# Reading the interface between a minibinder and RecX

The target, regulatory protein RecX from Abyssibacter: MTAEPATADVVRDKAVALLAAREHSARELRQKLRKRYQDHDLIDEVIQQLVEAGYQSDARFTEARVRASLARGHGPMKIRALLREAGIDSHLVDAAIEEAAPDWRDLAREALLSKFGPSPASDQRETARRARFLASRGYPSSVIGDLLLG

The starting binder: RFSKEELREILQWLIEDYLELRITGGPEDEDEEEDDEEFSPFFLFFNLEFLRELMNYLAERLAQ

Predicted complex (target, then binder):
Amino acid sequence: MTAEPATADVVRDKAVALLAAREHSARELRQKLRKRYQDHDLIDEVIQQLVEAGYQSDARFTEARVRASLARGHGPMKIRALLREAGIDSHLVDAAIEEAAPDWRDLAREALLSKFGPSPASDQRETARRARFLASRGYPSSVIGDLLLG
Amino acid sequence: RFSKEELREILQWLIEDYLELRITGGPEDEDEEEDDEEFSPFFLFFNLEFLRELMNYLAERLAQ
């Protein structure tokens, strides 16, 4: 990867283009800009300006990511892990999840239906495969137990 | 409801899956295309953690 020398205007234009395509966390935006530009202090200054102007918002990023993750069948442990990696404080993650008020049992059931269809598991190997799937989607073991293990 | 022997069988399959995941770095049934380009590198780490939590849950039920 080649880092480019750049002015503040060039870095800002790239950052605005990234944000126009979708929300980014400040950490994600910084990481993408650091892949392209060498002046890390300039990058941080540009990001701070975009935060102050309201173009970048960790809160909006978090709400959008929670919504997208729920639509993809992710459970709460996966949502929290992904957002922590994006640099989002756990308090903000918890607030966004609480606002969405998801029913984790119903969402897990929907994810199972989408992946495996309506037929019940034919044997214990298939039950294990389905339990592993829900675990990989980040559903708590109590939810998995209730739905699949009795 | 599953009998204790059936739950042991389920746990054994999960242990085998866990060991295979550690060795291979990812089963084929992991979603290959993430909508967000920056999240792929972490699936192995939290998949191992989440699967181990499930294994522990089952082991605790069998001990009762």
């Amino acid at each position: 990867m080649t880092a480019e020398p750049a002015t503040a205007d060039v870095v800002r234009d790239k950052a605005v283009a990234l944000l126009a395509a979708r929300e980014h966390s400040a950490r994600e935006l910084r990481q993408k800009l650091r892949k392209r530009y060498q002046d890390h202090d300039l990058i941080d200054e540009v990001i701070q300006q975009l935060v102050e102007a309201g173009y970048q918002s960790d809160a909006r990023f978090t709400e959008a990511r929670v919504r997208a993750s729920l639509a993809r069948g992710h459970g709460p442990m996966k949502i929290r892990a992904l957002l922590r990696e994006a640099g989002i404080d756990s308090h903000l993650v918890d607030a966004a999840i609480e606002e969405a008020a998801p029913d984790w049992r119903d969402l897990a059931r929907e994810a199972l239906l989408s992946k495996f269809g309506p037929s019940p598991a034919s044997d214990q190997r298939e039950t294990a495969r389905r339990a592993r799937f829900l675990a990989s989607r980040g559903y708590p073991s109590s939810v998995i137990g209730d739905l699949l293990l009795g | 409801r599953f009998s204790k022997e059936e739950l042991r069988e389920i746990l054994q399959w999960l242990i085998e899956d866990y060991l295979e995941l550690r060795i291979t770095g990812g089963p084929e049934d992991e979603d290959e295309e993430e909508d967000d380009e920056e999240f792929s590198p972490f699936f192995l780490f939290f998949n191992l953690e989440f699967l181990r939590e499930l294994m522990n849950y089952l082991a605790e039920r069998l001990a009762q």

The binder has two helices joined by a long, acidic loop. Its first helix lies against the target stretch from Q124 to R132. Its second runs from target K78, A81 and E85, past A135 and S141, to L149 near the target's C-terminus. Below, residues numbered up to 64 are the binder's, and all higher numbers are the target's.

The structures and all effects on binding are a model's predictions, plausible perhaps, but never measured. Each variant is built from and compared with the reference, the best design so far.

## N47Y

Given N47Y, the variant is expected to bind far less well than the reference. In the second helix, N47 rests against S136. The tyrosine lies against R132 instead, the binder shifts, and F50 loses M77 and K78. The likely reading is that a large ring does not fit where the compact amide sat.

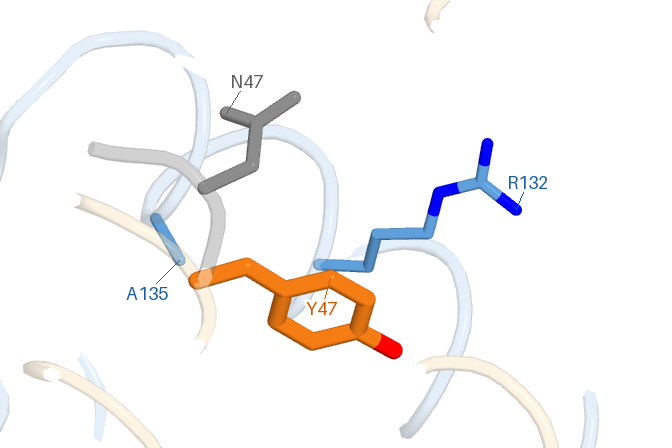
N47Y near target R132 and A135, with the old binder overlaid on the new pose; the old side chain is gray, the new one orange and target residues blue. These views use one predicted model apiece and draw its polar contacts as dashes; the discussion ignores those that don't recur across predictions.

## R1K

With R1K, the predicted complex holds together as before. Both side chains are positive, and both only graze G150, so there seems little to gain or lose.

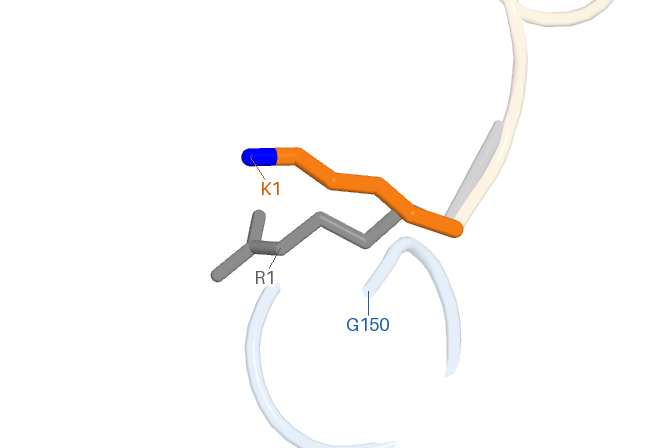
R1K beside target G150.

## F39E

Given F39E, the model expects unaltered binding. Loop residue F39 brushes R65 and L82, and glutamate brushes only L82. A new salt bridge from E34 to R137 brings no net benefit. The ring was probably too peripheral to matter.

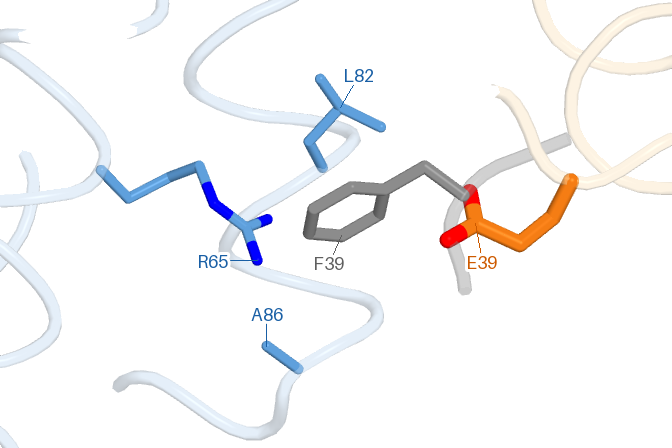
F39E with target R65, L82 and A86.

## Y57F

The Y57F variant should equal the reference in predicted binding. Either ring, extending from the second helix, covers S141, S142 and G145, which suggests that the tyrosine hydroxyl is dispensable.

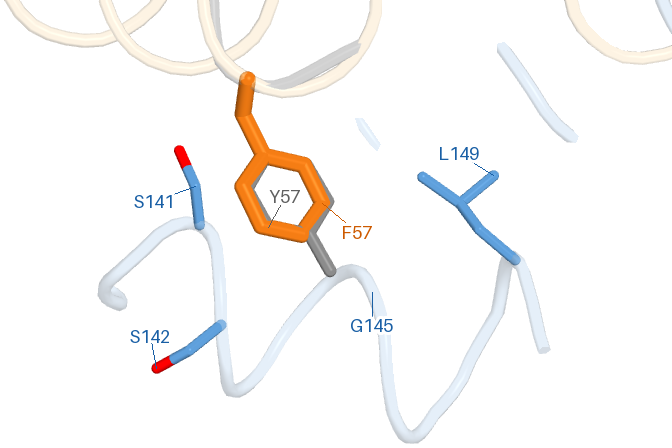
Y57F with target S141, S142, G145 and L149.

## E53N

After E53N, the modelled complex is as stable as before. This second-helix position makes only glancing contact with M77 and S141, charged or not. Nearby, L54 loses S141 and Y57 loses S142, at no apparent cost.

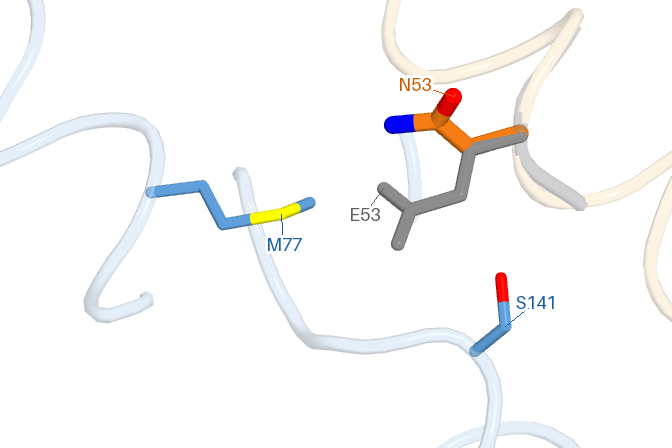
E53N near target M77 and S141.

## E33D

With E33D, the model foresees no difference in binding. E33 skims R72, whereas the shorter aspartate forms a salt bridge with R137. An ion pair on a presumably mobile loop may be worth little, since water competes for both charges.

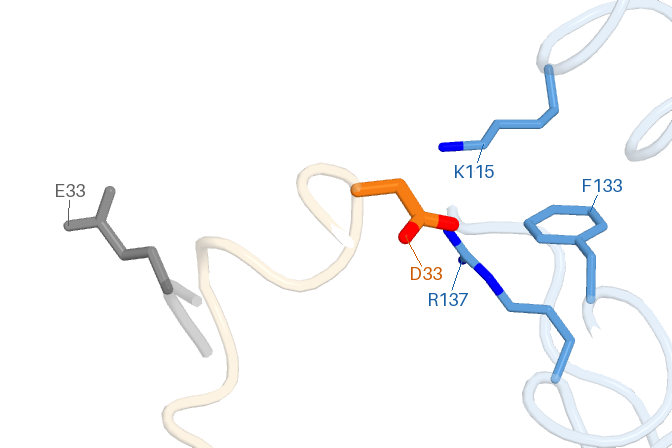
E33D near target K115, F133 and R137, with the old binder overlaid on the new pose.

## E34N

Given E34N, the variant is expected to match the reference. Neither side chain keeps a steady hold on the target, so removing this loop charge has little to disturb.

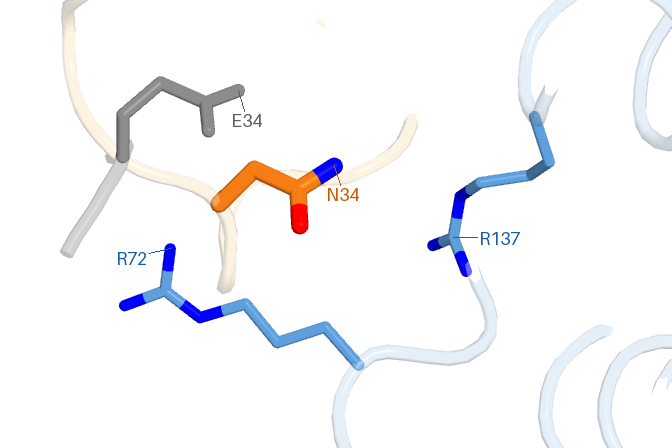
E34N with target R72 and R137.

## F50M

Owing to F50M, the predicted complex strengthens. In the middle of the second helix, F50 lies against M77, K78, A135 and G138. Methionine gives up K78 but keeps the rest. One turn away, F46 now reaches M77 and G138, and farther along R61 settles against L149.

A flexible, nonpolar side chain plausibly fits this patch better than a rigid ring and leaves room for its neighbor. Notice that the changed residue itself touches less of the target: the gain seems to lie in the fit around it. F50M is carried forward in the new reference.

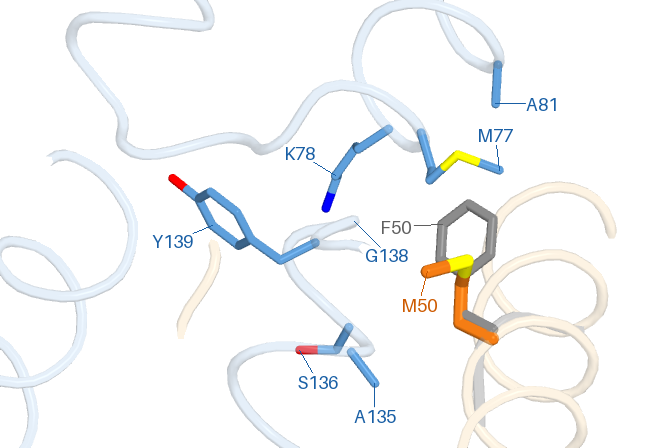
F50M among target M77, K78, A81, A135, S136, G138 and Y139.

## D29F

Given D29F, the model expects binding to stay level. D29 has no lasting partner on the target, while phenylalanine reaches from the loop to S136. A small polar residue probably offers the ring too little nonpolar surface to help.

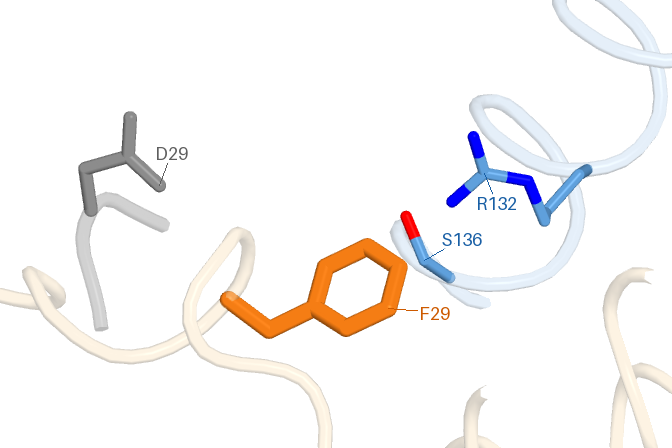
D29F near target R132 and S136, with the old binder overlaid on the new pose.

## Y57W

The Y57W variant is predicted to bind as well as the reference. Tryptophan keeps S141 and G145 and extends to L149, but L58 and R61 both lose L149. The larger ring appears to take over a surface its neighbors already covered.

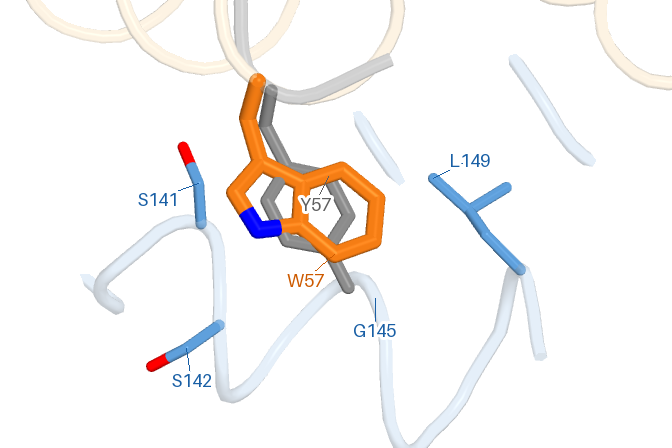
Y57W with target S141, S142, G145 and L149.

## L14E

Owing to L14E, the predicted complex weakens greatly. L14 sits in the first helix against A128, and with glutamate the model finds no confident pose, so there are no new contacts to interpret. Burying a carboxylate against alanine would cost it its surrounding water, and losing the leucine might also loosen the binder's own fold. The arginines nearby evidently do not make this a good place for an acid.

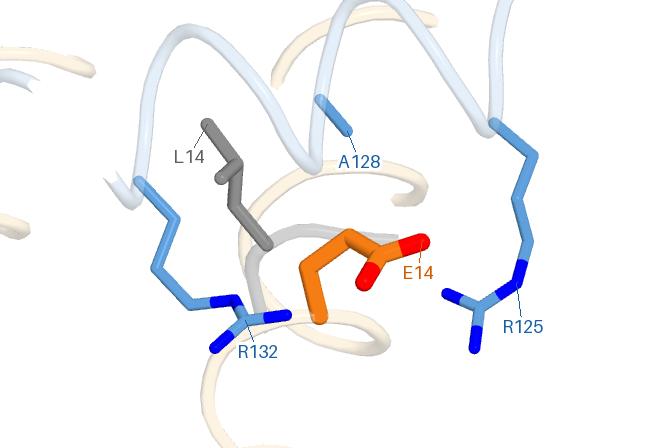
L14E near target R125, A128 and R132, with the variant overlaid on the earlier design's pose.

## F46K

Given F46K, the model expects diminished binding. From the second helix, F46 spans M77, K78, A81 and G138. Lysine retains only A81 and brings its positive charge close to R84. Lost packing and repulsion probably both contribute, though this variant cannot separate them.

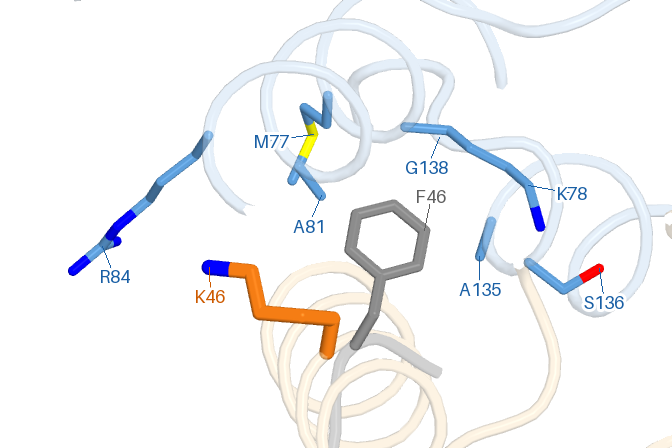
F46K among target M77, K78, A81, R84, A135, S136 and G138.

## R61E

With R61E, the variant is expected to equal the reference. Near the end of the second helix, R61 lies against L149 and hydrogen-bonds to the backbone of L149 and G150. Glutamate holds none of these contacts, which suggests that they contribute little despite looking well formed.

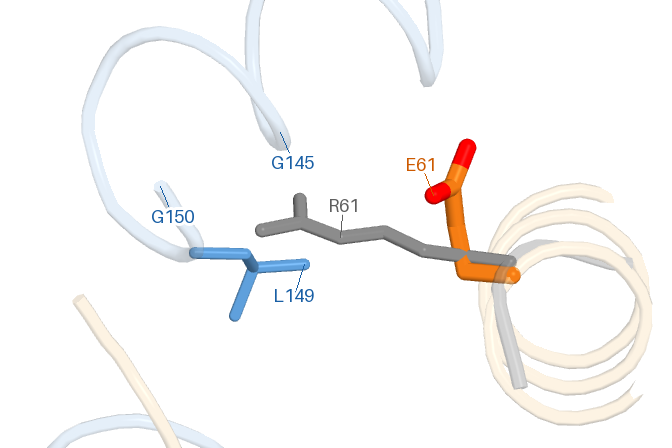
R61E near target G145, L149 and G150.

## R61K

After R61K, the modelled complex stays as strong as it was. Lysine preserves the hydrogen bond to the G150 backbone and lets go of L149. Since glutamate is also tolerated, this position seems indifferent to the sign of the charge.

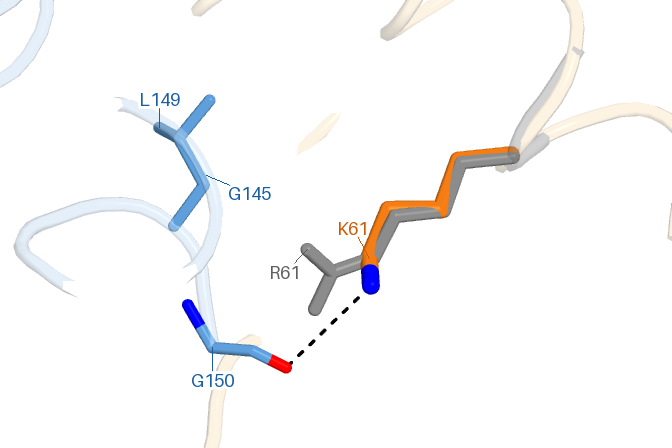
R61K near target G145, L149 and G150.

## E34Y

Given E34Y, the model anticipates unchanged binding. In the current reference, E34 forms a salt bridge with R72. Tyrosine abandons it and rests on S136. Either the two contacts are of similar value or neither matters much.

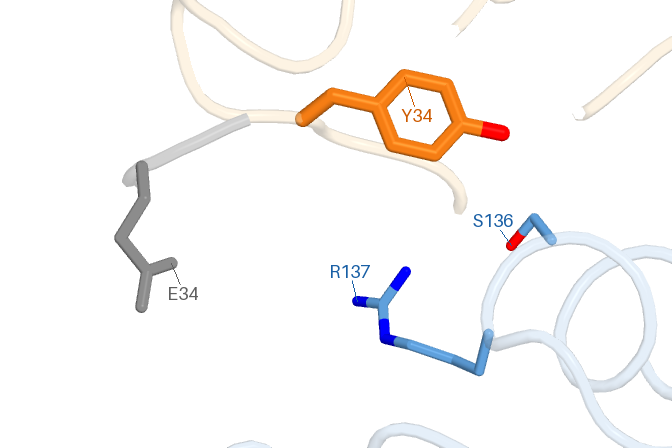
E34Y near target S136 and R137, with the old binder overlaid on the new pose.

## F2L

The F2L variant is expected to bind on a par with the reference. In the N-terminal loop, F2 lies against Q124, T127 and L149. Leucine keeps only L149, which L7 now also touches while R61 withdraws from it. The aromatic ring seems unnecessary here.

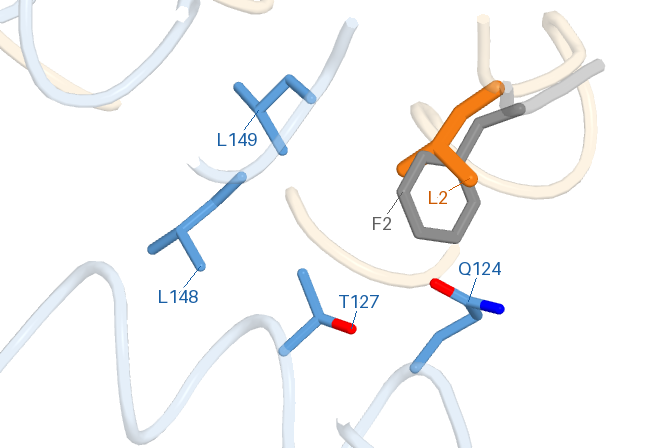
F2L with target Q124, T127, L148 and L149.

## E34N alongside M50

With E34N, now made in the reference containing M50, the predicted complex remains as stable as before. The salt bridge to R72 disappears, and asparagine finds no steady partner. Because nothing replaces it, this is clearer evidence than E34Y that the bridge is dispensable.

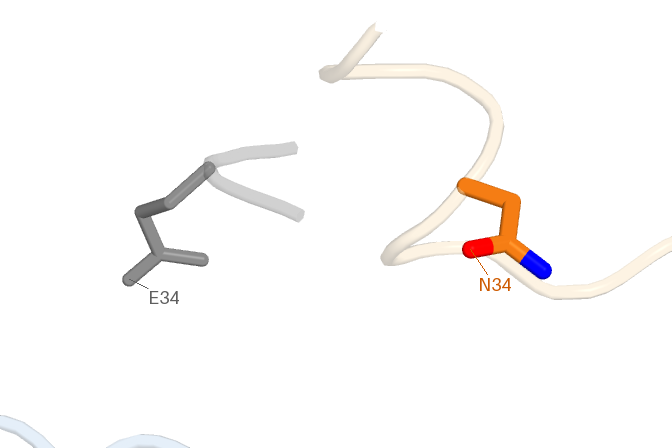
E34N with the old binder overlaid on the new pose and no target residue near enough to draw.

## E32T

Given E32T, the model expects the same binding as before. Neither residue engages the target consistently, so this loop position probably faces mostly solvent.

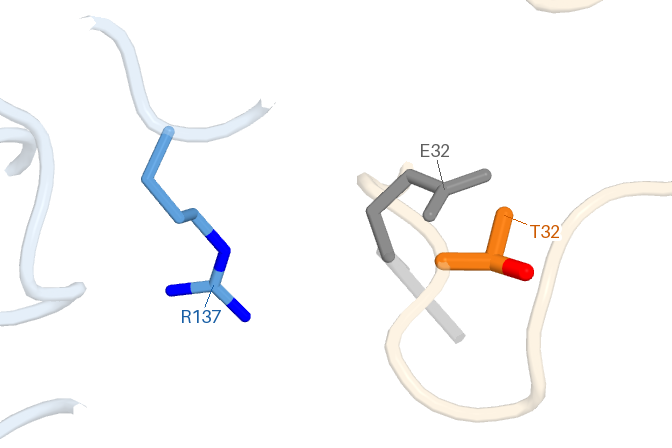
E32T with target R137.

## F2K

Given F2K, the variant is expected to surpass the reference in binding. Lysine gives up T127 but still lies along Q124 and L149, and it adds a hydrogen bond to Q124. Its backbone also hydrogen-bonds to that of L149. Elsewhere, L7 gains L149, Y57 regains S142 and R61 releases L149.

F2L also removes the ring and brings L7 onto L149, with no predicted gain, so the new hydrogen bonds are the likelier explanation. Lysine suits such a mixed surface, having a nonpolar stem and a polar tip. F2K is carried forward.

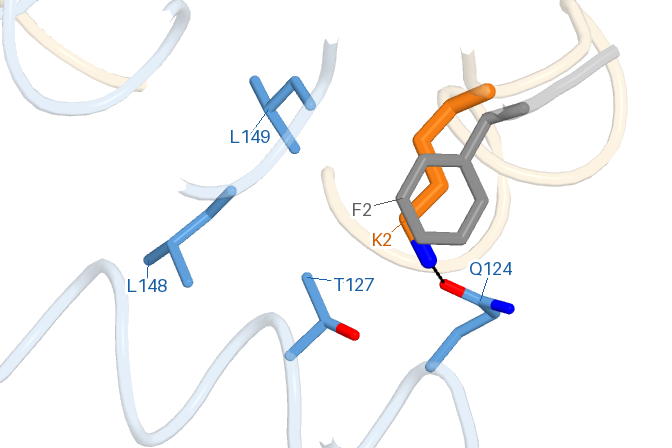
F2K with target Q124, T127, L148 and L149.

## The resulting design

The best design overall is F2K/F50M, predicted to bind better than the start and modelled with a confident interface.

Its sequence: RKSKEELREILQWLIEDYLELRITGGPEDEDEEEDDEEFSPFFLFFNLEMLRELMNYLAERLAQ

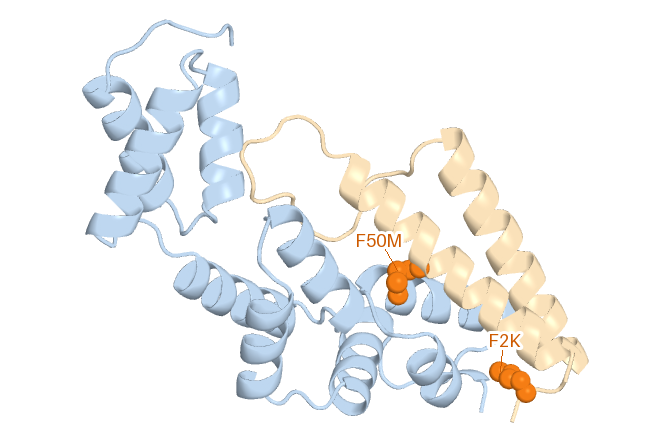
The whole final complex, with the target pale blue, the binder pale orange and the side chains that differ from the start as orange spheres.

## What RecX wants from a binder

The predictions favor close, largely nonpolar packing along both helices. In the first, keep L14 against A128. In the second, keep the ring of F46 over M77, K78, A81 and G138, a compact residue such as N47 against S136, and methionine in preference to phenylalanine at position 50, against M77, A135 and G138. At position 2 they favor lysine, which can both lie along Q124 and hydrogen-bond to it.

Binder I10, W13, F42, F43, L51, L54 and L58 also line the interface, and D17 and D31 pair with R132 and R137. None of these is varied, so their importance is only inferred from the structure.

Position 57 accepts all three aromatic residues, position 61 accepts either charge, and the changes tried at positions 1 and 53 and in the long loop leave predicted binding level. Extra loop contacts, even salt bridges, bring no predicted gain. What the predictions warn against is an acid at position 14, a positive charge at 46 beside R84, and a bulky ring at 47.